# Side-chain edits in a minibinder against a sigma-70 family RNA polymerase sigma factor

The target is a sigma-70 family RNA polymerase sigma factor from Eubacteriales, or possibly one domain of it.

Target sequence: MKNETLEKDCFRFTEKLLYNYREMDSHIETKKHLLKQVKAEDYITVRAITYDDIKVSPTYKISNAVRDGVIDLVKVVQEVEIDLYHETSLKKKLDKAINNLNPIRKKIIELRYIDEMGWTEMAQELYHDEKTLRKYKNQAVKSIAVELFGSKVFKEEEPNLFDMMII

Starting binder, 82 residues: SARVKLMSLLFEYTDKLDDIDIDDSEGFEKELEEIAKEFKEDLRDLAKESGNFEDARFFSHLFHFGYPQIRYKYEKKREKKQ

All structures and binding outcomes described here are computed predictions, not measurements.

Variant 1. Binder His61 changes to Met and Arg78 to His, both in helix 3. His61 lies against target Tyr85, His86 and Ser89 and hydrogen-bonds to His86; Arg78 makes no lasting contact. The edits render the binder neither more nor less potent in prediction, and are dropped. Met61 touches target His86, Ser89 and Leu90, so nonpolar contact may offset the lost hydrogen bond.

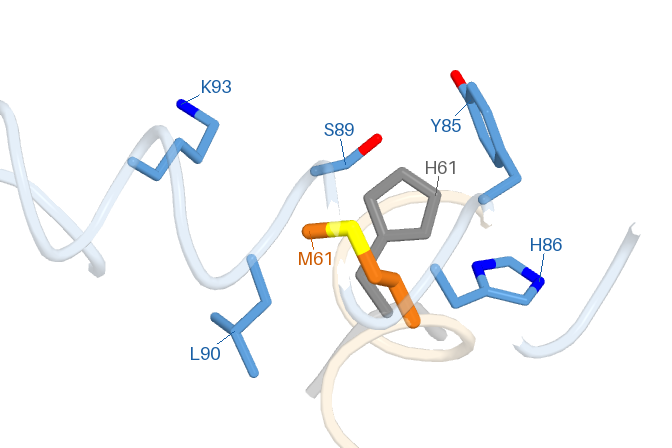
His61 to Met beside target Tyr85, His86, Ser89 and Leu90, with the old side chain gray, the new one orange and target residues blue. Dashes in these pictures mark polar contacts in a single prediction; some don't hold up in repeat predictions, and the text doesn't count them.

Variant 2. Binder Phe59, resting on target Phe149 from helix 3, changes to Trp. The edit is predicted to reduce affinity and is dropped. No reliable complex emerges, so any explanation is tentative, but the larger ring may not fit here.

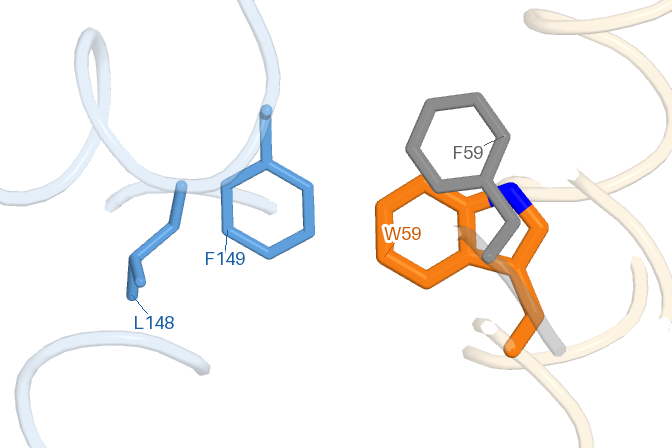
Phe59 to Trp, with target Leu148 and Phe149.

Variant 3. Binder Leu10 changes to Phe and Gln82 to Leu. Leu10, in helix 1, grazes target Phe149; the terminal Gln82 has no stable partner. This form is predicted to grip less tightly and is discarded. Its placement is uncertain. Crowding by Phe10 is plausible, though the edits are not separated.

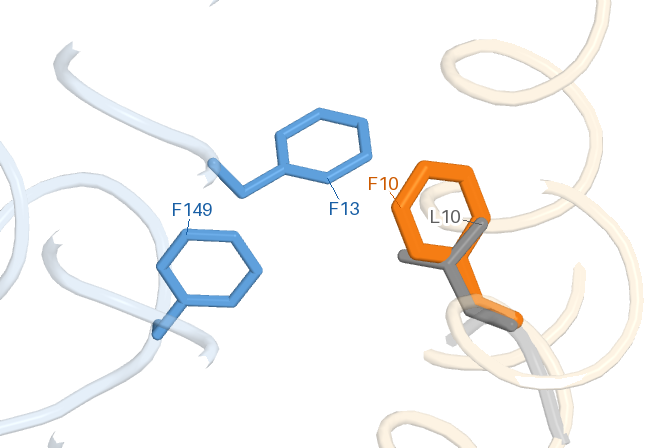
Leu10 to Phe, overlaid on the earlier design's pose, with target Phe13 and Phe149.

Variant 4. Binder Glu38 changes to Asp and Phe58 to Asn. Glu38, in helix 2, makes no lasting contact, while Phe58, in helix 3, lies against target Lys93 and Leu148. Predicted binding comes out stronger, and this becomes the running best. Asn58 only brushes target Lys93, Ser151 and Phe154. The binder shifts, its Lys40 and Leu43 reaching target Ile167 and its Phe53 reaching target Pro159, while its Arg3 loses a hydrogen bond to target Phe149. Removing the ring may permit this repositioning, although Asp38 could contribute.

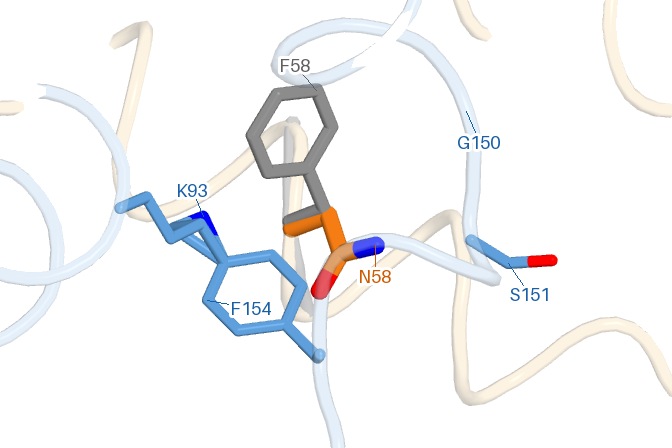
Phe58 to Asn, with the old binder overlaid on the new pose, near target Lys93, Ser151 and Phe154.

Variant 5. Binder Phe65 changes to Tyr and Glu75 to Lys, both in helix 3. Phe65 sits among target Phe13, Lys16, Leu17, Asn20, Met24 and Leu90; Glu75 has no stable partner. The variant underperforms the running best in predicted binding and is dropped. Tyr65 loses target Phe13 and Lys16, and the binder moves off target Pro159 and Ile167. A hydroxyl may suit this largely nonpolar site poorly, though the charge reversal could also matter.

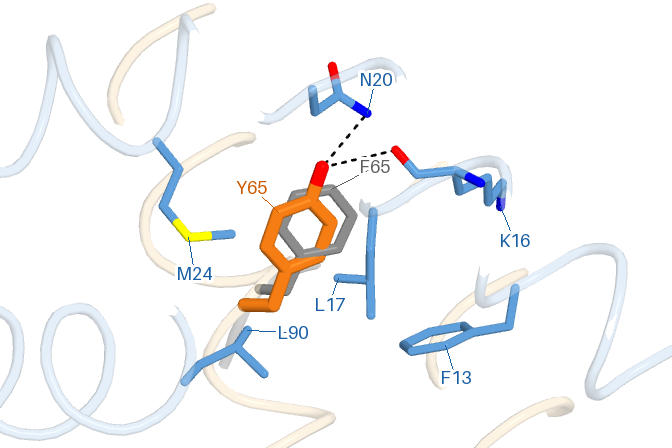
Phe65 to Tyr among target Phe13, Leu17, Met24 and Leu90.

Variant 6. Binder Phe65, occupying that same site, changes to Leu, and Pro68, grazing target Glu87 one turn along, changes to Tyr. The predicted outcome is a large loss of affinity, and neither edit is kept. The complex cannot be modelled with confidence. Leu may underfill the site, or Tyr may crowd its neighbours.

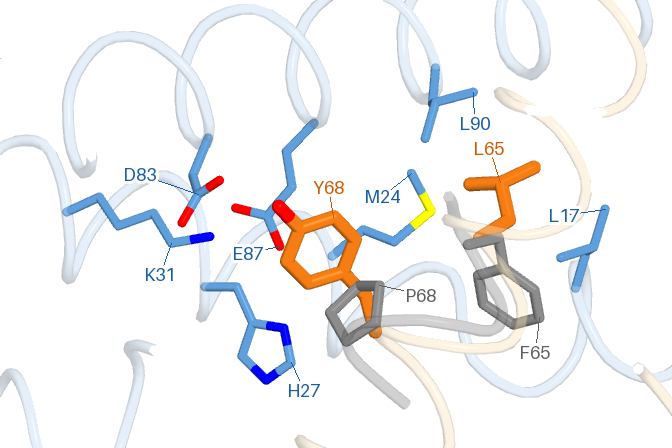
Phe65 to Leu and Pro68 to Tyr, with target Leu17, Met24, Glu87 and Leu90.

Variant 7. In helix 1, binder Leu6 changes to Met and Ser8 to Lys. The former makes no lasting contact, and the latter brushes the target's own Leu6. The edits render the binder more potent in prediction, and both are carried forward. Lys8 now lies against target Leu6, perhaps through its long aliphatic stem. Met6 gains no partner, but an indirect effect remains possible.

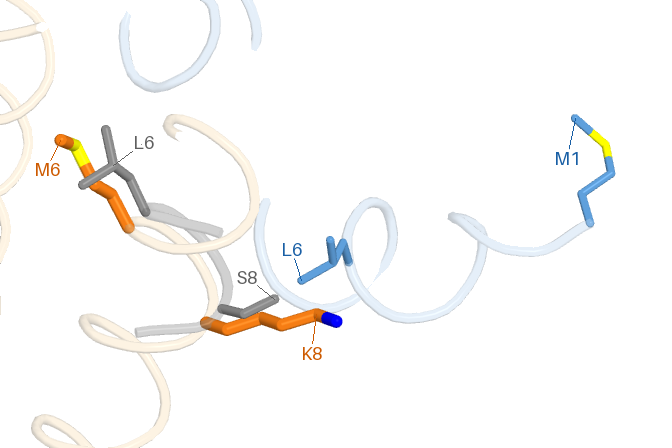
Ser8 to Lys and Leu6 to Met, near target Met1 and Leu6.

Variant 8. In helix 3, binder Leu62 changes to Phe and His64 to Asn. Leu62 contacts target Phe13, Leu90 and Phe149; His64 touches target His86 and hydrogen-bonds to target Asp83. The pair is modelled as affinity-reducing and is discarded. Phe62 keeps the same partners, but Asn64 loses the hydrogen bond, and the shifted binder's His61 leaves target Tyr85 and Ser89. Either added bulk or lost polar contact could be responsible.

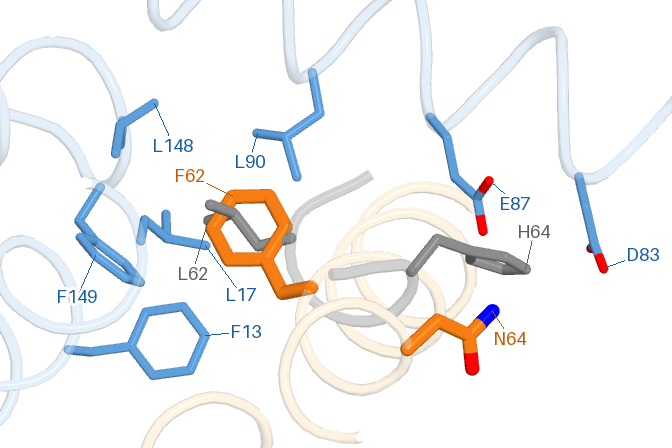
Leu62 to Phe and His64 to Asn, with target Phe13, Asp83, Leu90 and Phe149.

Variant 9. Binder Lys48 in helix 2 changes to Leu, and Glu54 in helix 3 to Asp. They only skim target Met164 and Phe154, respectively. This form is expected to grip about as tightly, so the running best stands. The binder shifts and neither new residue holds a contact, suggesting that the original ones contribute little.

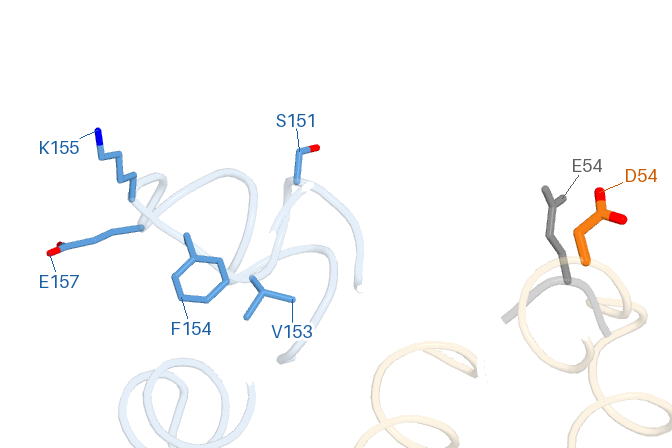
Glu54 to Asp, near target Ser151, Val153 and Phe154.

Variant 10. Binder Arg3, in helix 1, changes to His. In the running best it just reaches target Phe149, Gly150 and Ser151. Predicted binding comes out stronger, and the edit is kept. His3 hydrogen-bonds to the backbone of target Phe149, restoring a link lost in variant 4. The shorter, less flexible side chain probably holds this bond more readily.

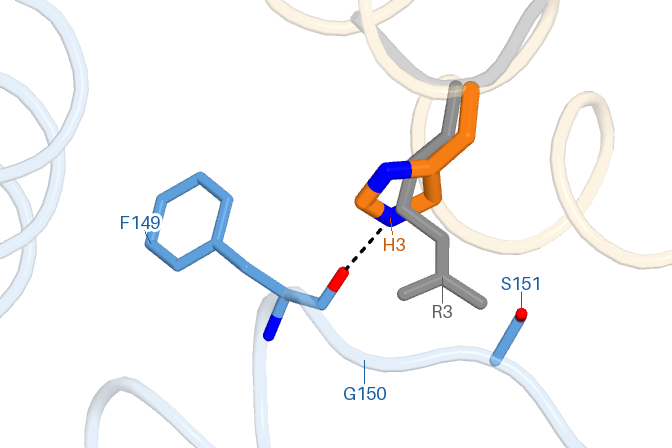
Arg3 to His, with target Phe149, Gly150 and Ser151.

Variant 11. Binder Arg44 changes to Leu and Pro68 to Gln. From helix 2, Arg44 touches target Ile167 and hydrogen-bonds to the backbone of target Met164; Pro68 rests on target Glu87. The variant far outperforms the running best in predicted binding and replaces it. Leu44 has no stable partner, whereas Gln68 hydrogen-bonds to target Glu87. As the binder shifts, its Phe65 gains target Met24 and Leu90, and its Asn58 trades hydrogen bonds for nonpolar contact with target Lys93. Removing proline may also regularize helix 3, but neither edit is tested alone.

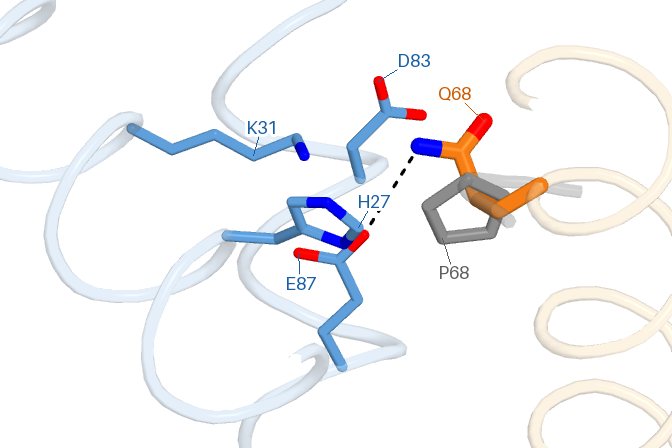
Pro68 to Gln, with target Asp83 and Glu87.

Variant 12. Binder Phe11 changes to Leu and Leu62 to Phe. From helix 1, Phe11 spans target Leu6, Asp9, Cys10, Phe13 and Phe149; Leu62 meets target Phe13, Leu90 and Phe149. The prediction is a loss of affinity, and the edits are dropped. Leu11 retains only target Asp9, while Phe62 adds target Leu148. The lost aromatic coverage is a likely cause, though Phe62 appears in both this variant and variant 8.

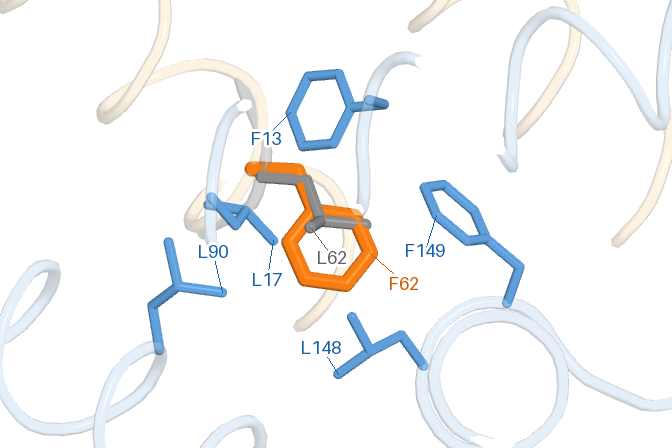
Leu62 to Phe among target Phe13, Leu90, Leu148 and Phe149.

Variant 13. Binder Phe59 changes to Glu and Phe65 to Ser. Phe59 now only grazes target Phe149, and Phe65 fills the site around target Leu17. The edits render the binder far less potent in prediction and are discarded. No dependable arrangement is found. Ser probably leaves the site empty, and Glu would bring charge near a nonpolar surface.

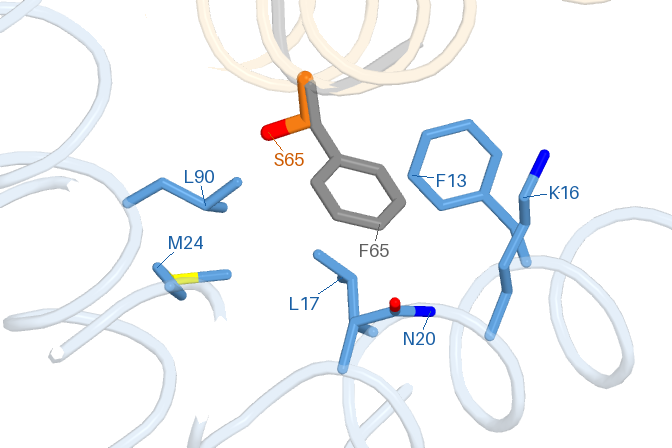
Phe65 to Ser, overlaid on the earlier design's pose, with target Phe13, Leu17, Met24 and Leu90.

Variant 14. Binder Leu10, lying against target Phe149, changes to Gln, and His61, hydrogen-bonded to target His86, changes to Met. The pair is predicted to be affinity-neutral and is not kept. Gln10 brushes target Phe13 and Phe149, and Met61 touches target Ser89, Leu90 and Lys93. As in variant 1, the hydrogen bond from position 61 appears replaceable.

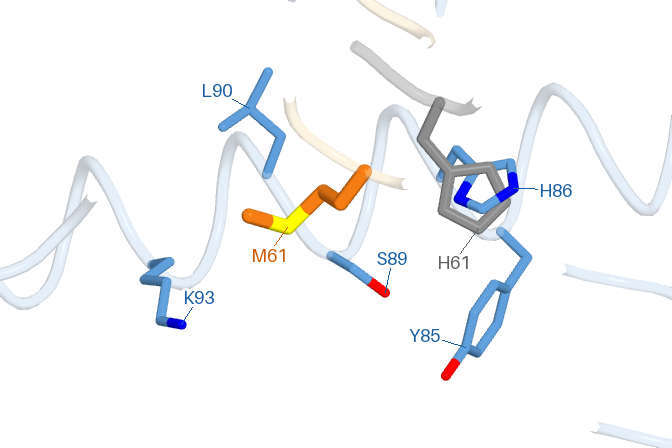
His61 to Met, with target His86, Ser89, Leu90 and Lys93.

Variant 15. Binder Phe11 and Phe65 both change to Leu. The two rings share target Phe13, each covering a broad surface beside it. This form is predicted to grip far less tightly and is dropped. Its placement is unreliable. The loss exceeds that of variant 12, which also carries Leu11, suggesting that the ring at position 65 matters.

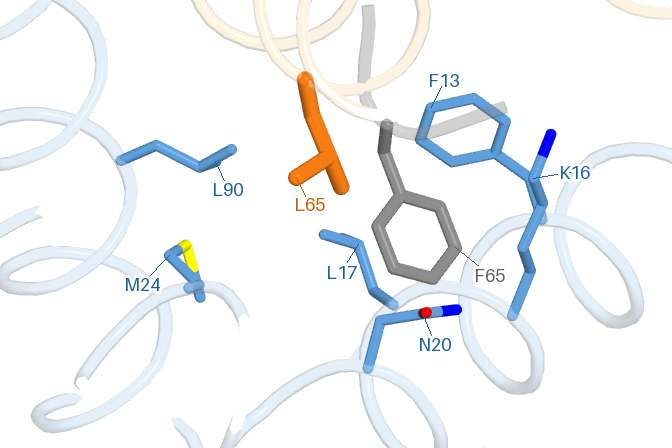
Phe65 to Leu among target Phe13, Leu17, Met24 and Leu90.

Variant 16. In helix 3, binder Ser60 changes to Ala and Tyr72 to Arg. Ser60 skims target His86; Tyr72 hydrogen-bonds to target His27 and Lys31. Predicted binding comes out about equal, leaving the running best unchanged. Arg72 keeps target His27 and forms a salt bridge with target Glu87, but approaches the like charge of target Lys31, while binder Gln68 switches from target Glu87 to Asp83. These effects may cancel.

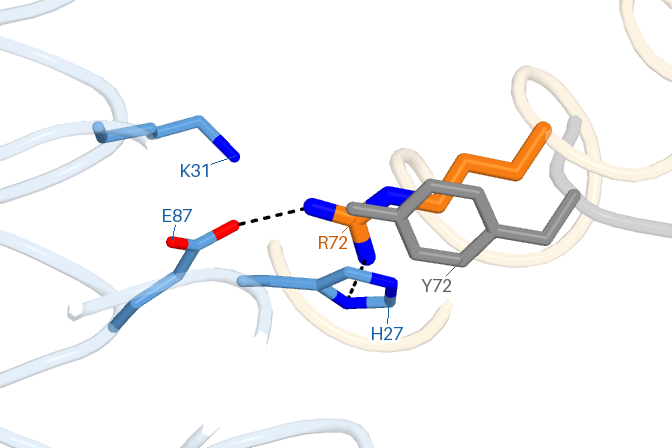
Tyr72 to Arg, with target His27, Lys31 and Glu87.

Variant 17. Binder Thr14, grazing target Phe13 from helix 1, changes to Leu, and Tyr72, bonded to target His27 and Lys31, changes to Ile. The variant roughly matches the running best in predicted binding and is not kept. Leu14 rests on target Phe13, and Ile72 touches target His27 without hydrogen bonds. The binder shifts, and its Arg71 forms a salt bridge with target Asp83, possibly compensating.

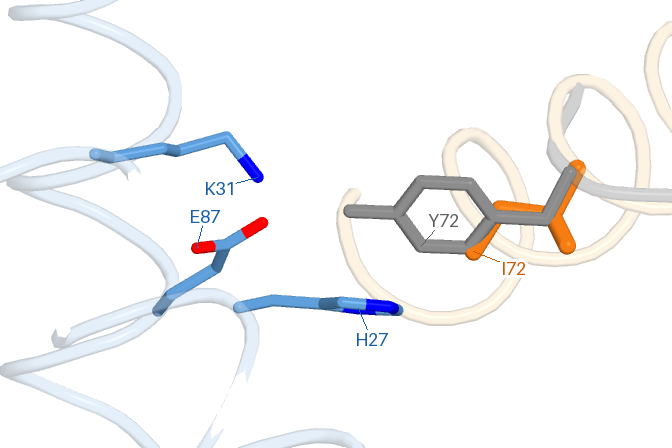
Tyr72 to Ile, with target His27, Lys31 and Glu87.

The best design overall is variant 11, predicted to bind far better than the start. It carries Arg3 to His, Leu6 to Met, Ser8 to Lys, Glu38 to Asp, Arg44 to Leu, Phe58 to Asn and Pro68 to Gln.

Final sequence: SAHVKMMKLLFEYTDKLDDIDIDDSEGFEKELEEIAKDFKEDLLDLAKESGNFEDARNFSHLFHFGYQQIRYKYEKKREKKQ

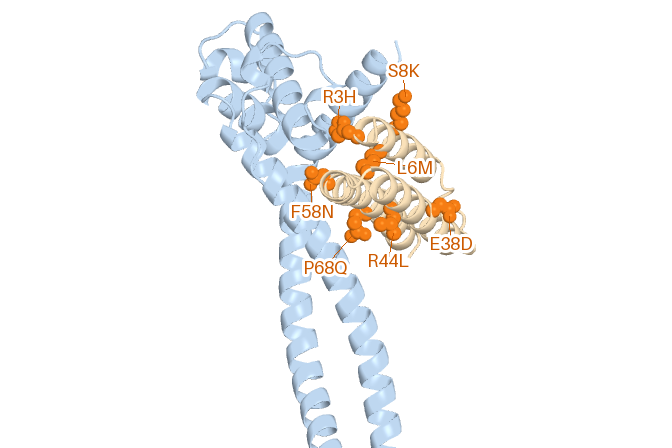
The final complex, with the target pale blue, the binder pale orange and side chains that differ from the start as orange spheres.

The predictions favor a nonpolar core of binder Met7, Phe11, Leu62 and Phe65 over target Leu6, Phe13, Leu17, Leu90 and Phe149. Around it they favor binder His3 at the backbone of target Phe149, His64 at target Asp83 and Gln68 at target Glu87, along with Lys8 against target Leu6 and the small, polar Asn58 beside target Lys93. Of these, only His3 is tested alone. Binder position 61 appears to accept His or Met, and position 72 Tyr, Arg or Ile. The predictions disfavor Trp at binder position 59 and, on the evidence of paired edits, Leu at 11, Phe at 10 or 62, and Tyr, Leu or Ser in place of Phe65.